Side-chain changes in a minibinder against a sigma factor 70 region 4 domain

The target is the RNA polymerase sigma factor 70 region 4 type 2 domain-containing protein from Bacillota.

Target sequence: MVKGVRKQDFWVYDTYPCSKFSISVESIKVIIENEILYQALDMLSGKRLEIILLSYFVELTDKEIGKIMSIPKSSVQYNRNVALQQMRKMMEEYTKE

Starting minibinder, the initial template: MSILEKKAKEIADKIKKEGNFKSKEEFEKAFKKEFEKYVENDLKKEDPELYKKIKNDSPFGRIMLDYNIMYGFEYLKSQ

Co-folded model of the target and the binder:
Amino acid sequence: MVKGVRKQDFWVYDTYPCSKFSISVESIKVIIENEILYQALDMLSGKRLEIILLSYFVELTDKEIGKIMSIPKSSVQYNRNVALQQMRKMMEEYTKE
Amino acid sequence: MSILEKKAKEIADKIKKEGNFKSKEEFEKAFKKEFEKYVENDLKKEDPELYKKIKNDSPFGRIMLDYNIMYGFEYLKSQ
Repeated sequence: MVKGVRKQDFWVYDTYPCSKFSISVESIKVIIENEILYQALDMLSGKRLEIILLSYFVELTDKEIGKIMSIPKSSVQYNRNVALQQMRKMMEEYTKE
Repeated sequence: MSILEKKAKEIADKIKKEGNFKSKEEFEKAFKKEFEKYVENDLKKEDPELYKKIKNDSPFGRIMLDYNIMYGFEYLKSQ
């Protein structure tokens, strides 16, 4: 599938000068250099982790994600927002003064 | 409260006072513009490591933007 994006075939390439962490869900595997981001993502599971990886690492639109996951766009948006709120505690630690 | 959450409140208040949004989408657009100005003009001096991560780690930067937009919008709703 040269042009197709399938739920189970995602690979995300990144530059790896300091790669330390790997997260996988379904067939999506991403490499993360940022320890705080890794810890925040590690708190997520299931559809919420999948949505965050598809949205921010694969860079799909909410419509495209909904098509891949066979759920409505509004459910993608809702779960993404919940996931961001769940990540908040770890991201707050990183952004403290 | 983090430096970015504090700035998110300031940006949200500015947008509300200017009356520059009629929808959530317009708020998000205005917020993004102000947040990017803050990052480029001020954050580099205030927190160089955070600045570098936002600029050089694209997923992190996009997540930070969207989180702060959501935080600012929720802040205005709580007012």

Every structure and every effect on binding described here comes from computation, not experiment.

D57->S/I63->F in the binder produces much looser predicted binding than the template. Loop residue D57 only grazes the target's N34, whereas I63, on helix 4, packs against target Y56 and M87. The variant has no reliable bound model. A rigid phenyl ring may crowd the space that isoleucine fills, although the two changes cannot be separated.

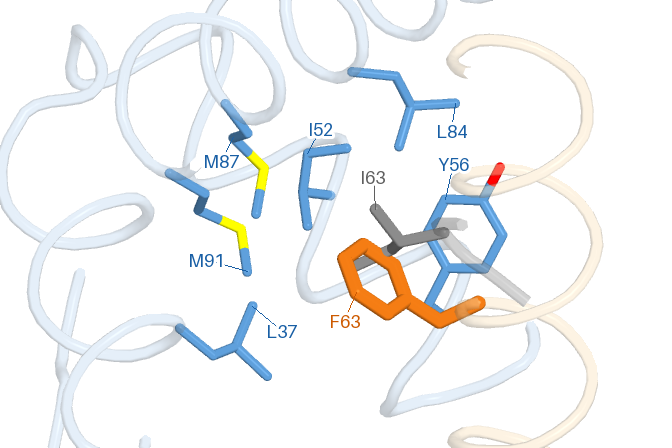
The I63->F change, with the old side chain in gray, the new one in orange and target residues, including Y56, M87 and M91, in blue. These views use one predicted model apiece and draw its polar contacts as dashes; some don't hold up in repeat predictions, and the text doesn't count them.

It seems that F60->K, when placed in the template, is highly unfavorable to predicted binding. The binder's F60, on helix 4, rests against target L37, M91 and Y94, and without it no convincing complex emerges. This largely nonpolar patch probably offers little compensation for burying a charged amine.

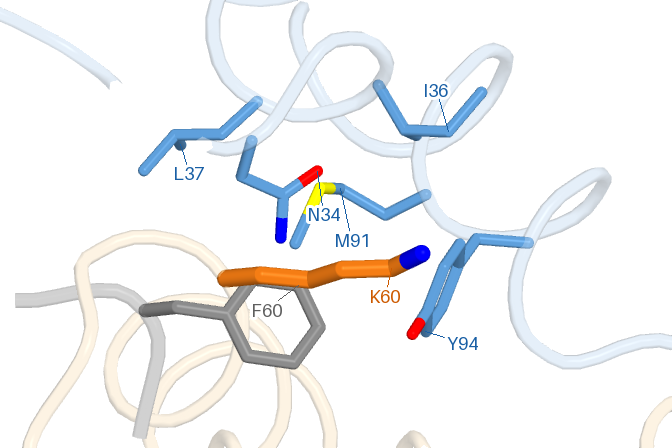
F60->K near target L37, M91 and Y94, with the variant laid onto the earlier design's pose.

For E5->Q/P59->Q, the computed binding verdict is a worse one. On binder helix 1, E5 forms a salt bridge with target R88 while lying near the like-charged E92; neutral Q5 merely brushes E92. On helix 4, Q59 keeps proline's contact with target F57, and I63 now also reaches target M91. The lost salt bridge is a plausible cause, but Q59 may contribute.

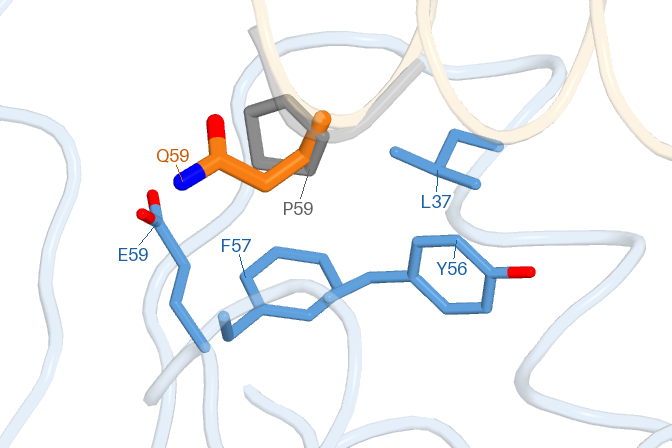
P59->Q beside target L37, Y56, F57 and E59.

When E74->A is introduced into the template, predicted binding is greatly weakened. The binder's E74, on helix 4, hydrogen-bonds to target Q85, which a methyl group cannot do. No dependable pose is found, suggesting that this polar contact helps to position the starting binder.

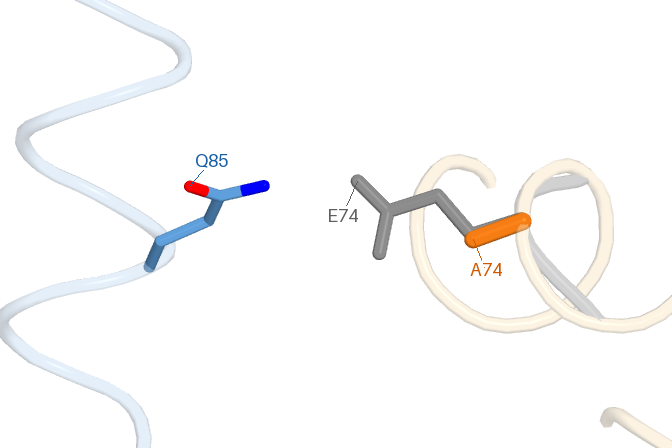
E74->A near target Q85, with the variant laid onto the earlier design's pose.

Upon L4->S/D66->E, the complex is expected to form far less readily. The binder's L4, on helix 1, packs against target T95, and D66, on helix 4, both touches and hydrogen-bonds to target Y56. Serine gives up nonpolar surface, while glutamate retains the charge but extends its reach. Either could explain why the variant cannot be placed with confidence.

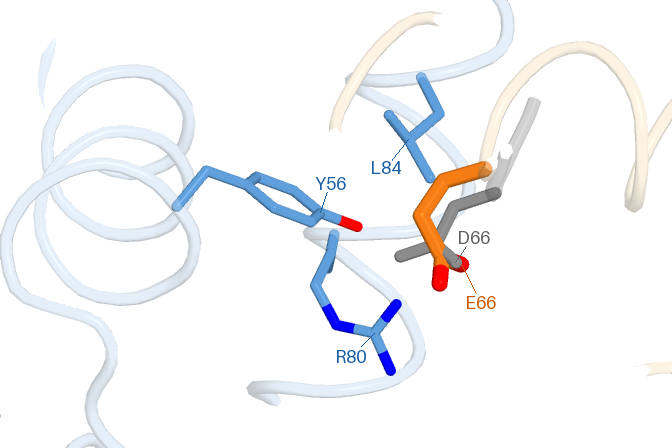
D66->E among target Y56, R80 and L84.

S2->T in the binder produces tighter predicted binding than the template. In the N-terminal loop, S2 scarcely reaches target E92 and E97, whereas T2 packs against E92 and T95. Threonine keeps the hydroxyl and adds a methyl group, which probably fills out this edge of the interface. The variant becomes the template.

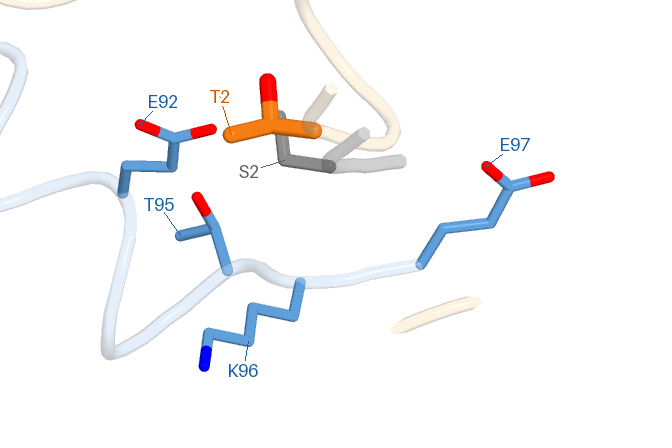
S2->T beside target E92, T95, K96 and E97.

K53->M/Y67->A appears favorable to binding in the model. In this template K53, on binder helix 3, only skims target N34, while M53 packs against I36, a natural partner for an uncharged, flexible chain. On helix 4, A67 gives up tyrosine's hydrogen bond to target R88 but still contacts L84 and R88.

The binder's N-terminal end also engages more closely: T2 hydrogen-bonds to target E92, L4 packs against E92, and E5 packs against R88. The smaller residue at 67 may let the partners settle together, though neither change is tested alone. Both are carried into the template.

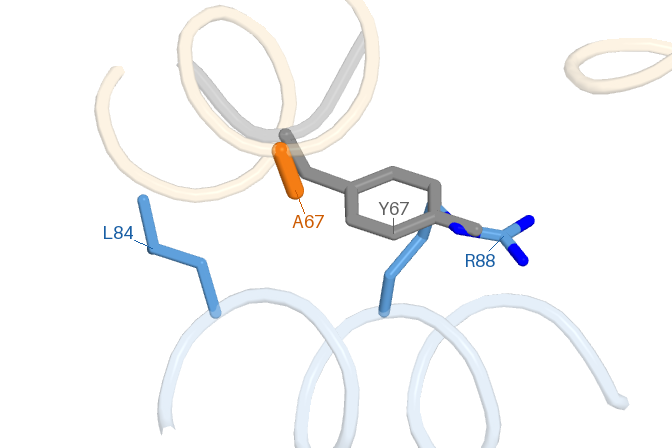
Y67->A against target L84 and R88.

The computed verdict on I63->Y/Y71->F is much worse binding, with no credible pose. On binder helix 4, I63 sits against target Y56, M87 and M91, and Y71 lies against R88. Position 71 loses only a hydroxyl, whereas position 63 gains a bulky ring. Crowding at 63 would fit the earlier phenylalanine variant, but both observations involve a second change.

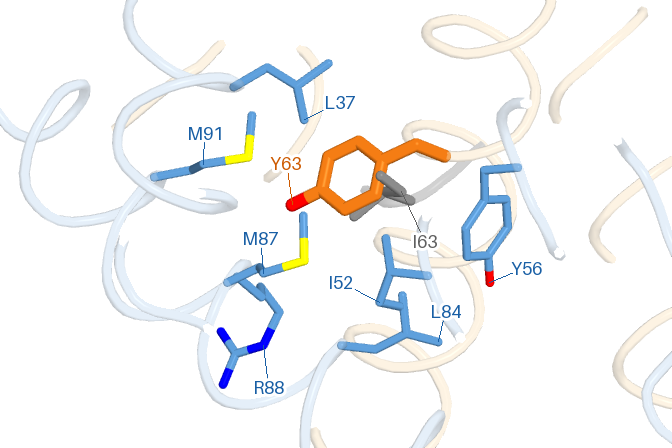
I63->Y among target residues including Y56, M87 and M91.

When D47->N/F60->W enters the template, modelled binding is sharply weakened. Binder loop position 47 has only a marginal contact with target T95, before and after. W60 retains phenylalanine's contacts with target L37 and M91 but loses I36. The binder also loses the packing of I63 on M91 and a hydrogen bond from N68 to target E92. The larger indole may displace its neighbors, although an effect of N47 is not excluded.

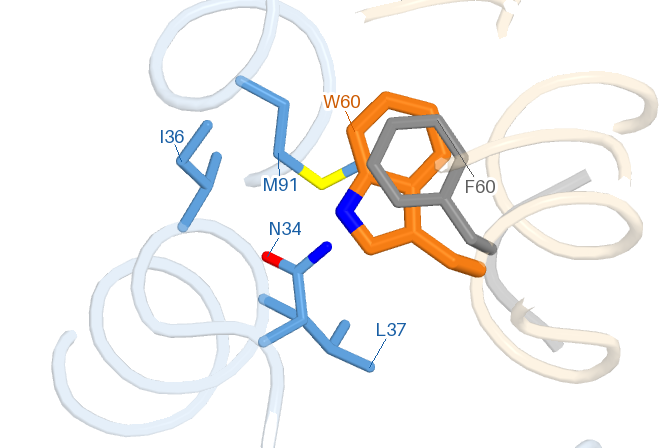
F60->W beside target N34, I36, L37 and M91.

With F60->Y/D66->L, the complex is predicted to form much less readily, and its arrangement is uncertain. Tyrosine brings a hydroxyl to the binder position that faces the target's nonpolar I36, L37 and M91. Leucine, conversely, removes the carboxylate that hydrogen-bonds to target Y56. Both are plausible mismatches of polarity, and their shares in the loss are unknown.

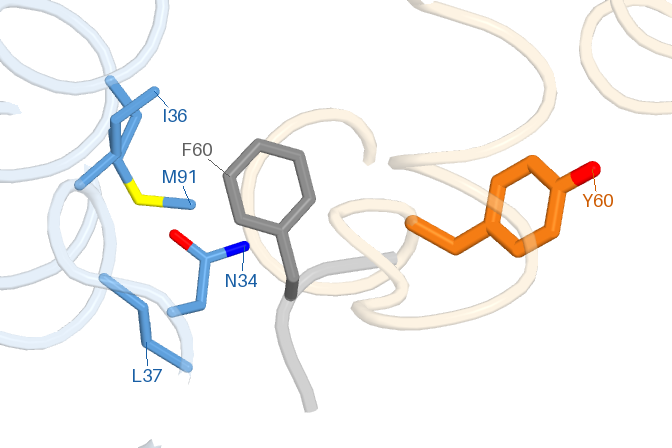
F60->Y near target I36, L37 and M91, with the variant laid onto the earlier design's pose.

P59->H gives tighter predicted binding than the template. Like proline, histidine at this helix 4 position packs against target F57. Elsewhere, binder L50 on helix 3 trades its packing on target T95 for a backbone hydrogen bond to Y94. The flat, polar imidazole may suit the neighboring aromatic ring, but the local contacts alone do not explain the gain. H59 joins the template.

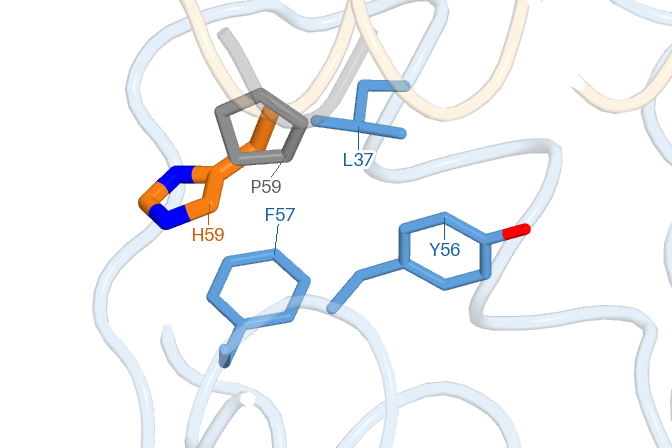
P59->H beside target L37, Y56 and F57.

It seems that H59->E/A67->Y is strongly unfavorable to computed binding, leaving no trustworthy pose. Glutamate replaces the binder's ring against target F57 with a negative charge, in the vicinity of the target's own E59. Tyrosine restores bulk where A67 meets target L84 and R88. Since earlier templates accommodate Y67, the glutamate is the likelier culprit, though it is not isolated.

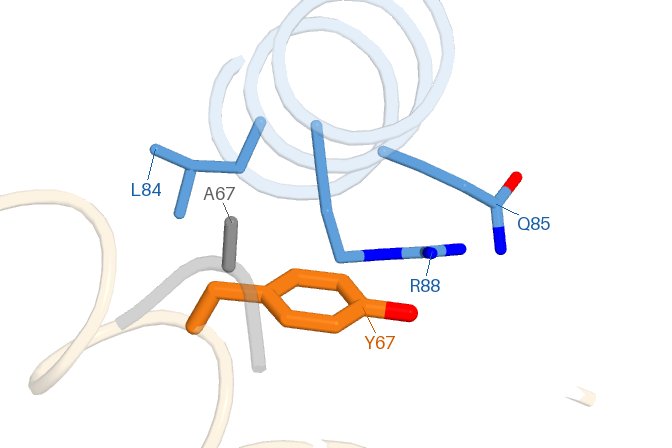
A67->Y against target L84, Q85 and R88.

For R62->E, the predicted verdict is far poorer binding. The binder's R62, on helix 4, packs against target Y56, hydrogen-bonds to its backbone and forms a salt bridge with target E59. After charge reversal the binder adopts a different pose, in which E62 packs against target R88 and pairs with its charge. The new salt bridge apparently cannot make up for the original arrangement.

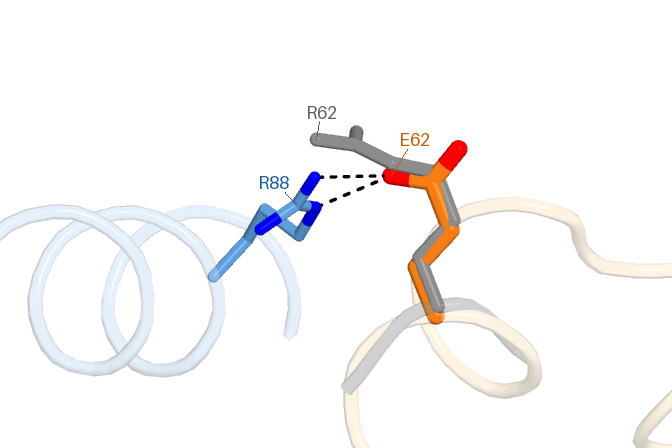
R62->E with target R88, the old binder being laid onto the new pose.

When H59->L is introduced into the template, expected binding falls steeply. Leucine keeps the contact with target F57 and extends to L37 and Y56, yet binder F60 loses L37 and T2 loses target K96. The branched chain may intrude on the surface that F60 uses, so that broader packing at one position comes at the expense of the overall fit.

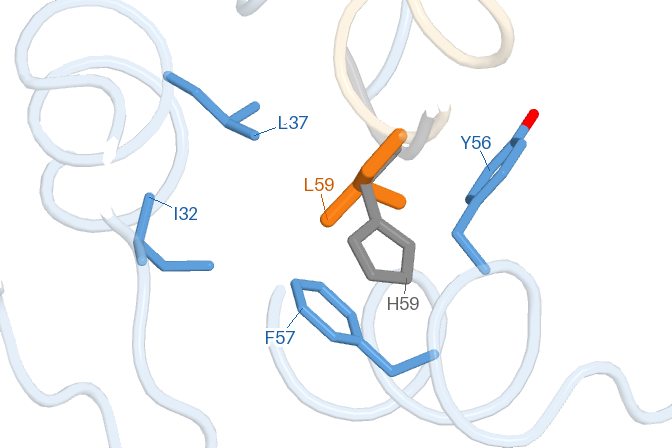
H59->L among target I32, L37, Y56 and F57.

Upon L4->A, the modelled complex forms far less readily. The binder's L4 packs against target E92, which alanine hardly reaches. More distant contacts go too: binder L50 loses its backbone hydrogen bond to target Y94, M53 its packing on Y94, and N68 its hydrogen bond to E92. Leucine's bulk probably supports this whole side of the interface, consistent with the earlier variant containing S4.

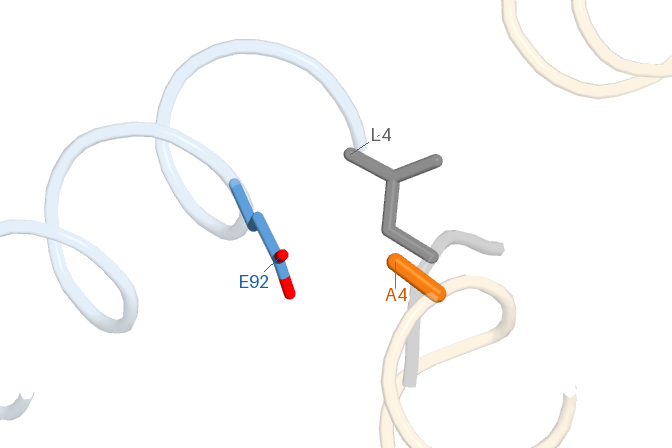
L4->A beside target E92.

T2->K produces looser predicted binding than the template. The binder's T2 hydrogen-bonds to target E92 and packs against E92 and K96, while K2 makes only glancing contact with them. The packing of binder L4 on E92 and E5 on R88 also disappears, as does the backbone bond from L50 to Y94. Although lysine could in principle pair with E92, its length and the nearby positive K96 may work against it.

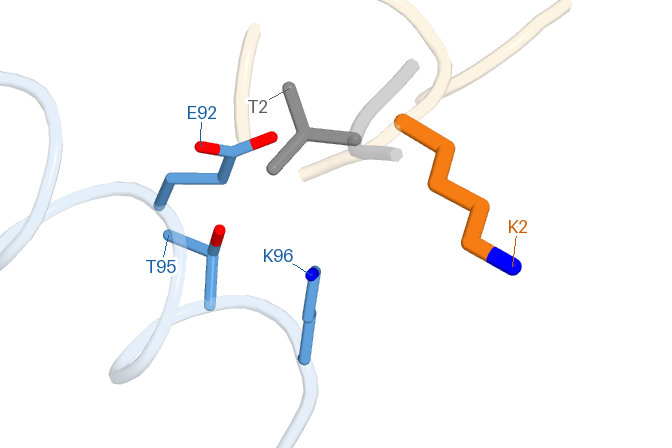
T2->K beside target E92, T95 and K96.

The best design overall carries S2->T/K53->M/P59->H/Y67->A. It has a confidently modelled interface and is predicted to bind far better than the starting minibinder.

Final sequence: MTILEKKAKEIADKIKKEGNFKSKEEFEKAFKKEFEKYVENDLKKEDPELYKMIKNDSHFGRIMLDANIMYGFEYLKSQ

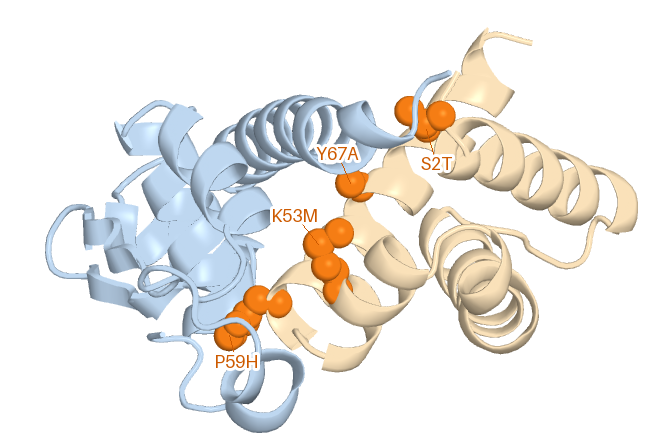
The whole final complex, with the target in pale blue, the binder in pale orange and the side chains that differ from the start as orange spheres.

Against this target, the predictions favor a closely fitted nonpolar center on binder helix 4. Phenylalanine at 60 covers target I36, L37 and M91, and isoleucine at 63 meets Y56, M87 and M91. Lysine at 60 is disfavored, as are larger or more polar rings at either position, though those are seen only in paired changes. Histidine is preferred to proline or leucine at 59, against target F57. Methionine at 53, facing target I36 and Y94, and alanine at 67, facing L84 and R88, are favored together.

Around this center, the predictions favor specific polar partners: binder R62 for the target's Y56 backbone and E59, D66 for Y56 and, on less direct evidence, E5 for R88. Binder E74 matters in the starting design, although its bond to target Q85 is absent from the final model. Near target E92, the binder does best with a compact threonine at 2 and a full-sized leucine at 4. The changes to avoid are charge reversal at 62, lysine at 2, truncation at 4 or 74, and added packing that displaces F60.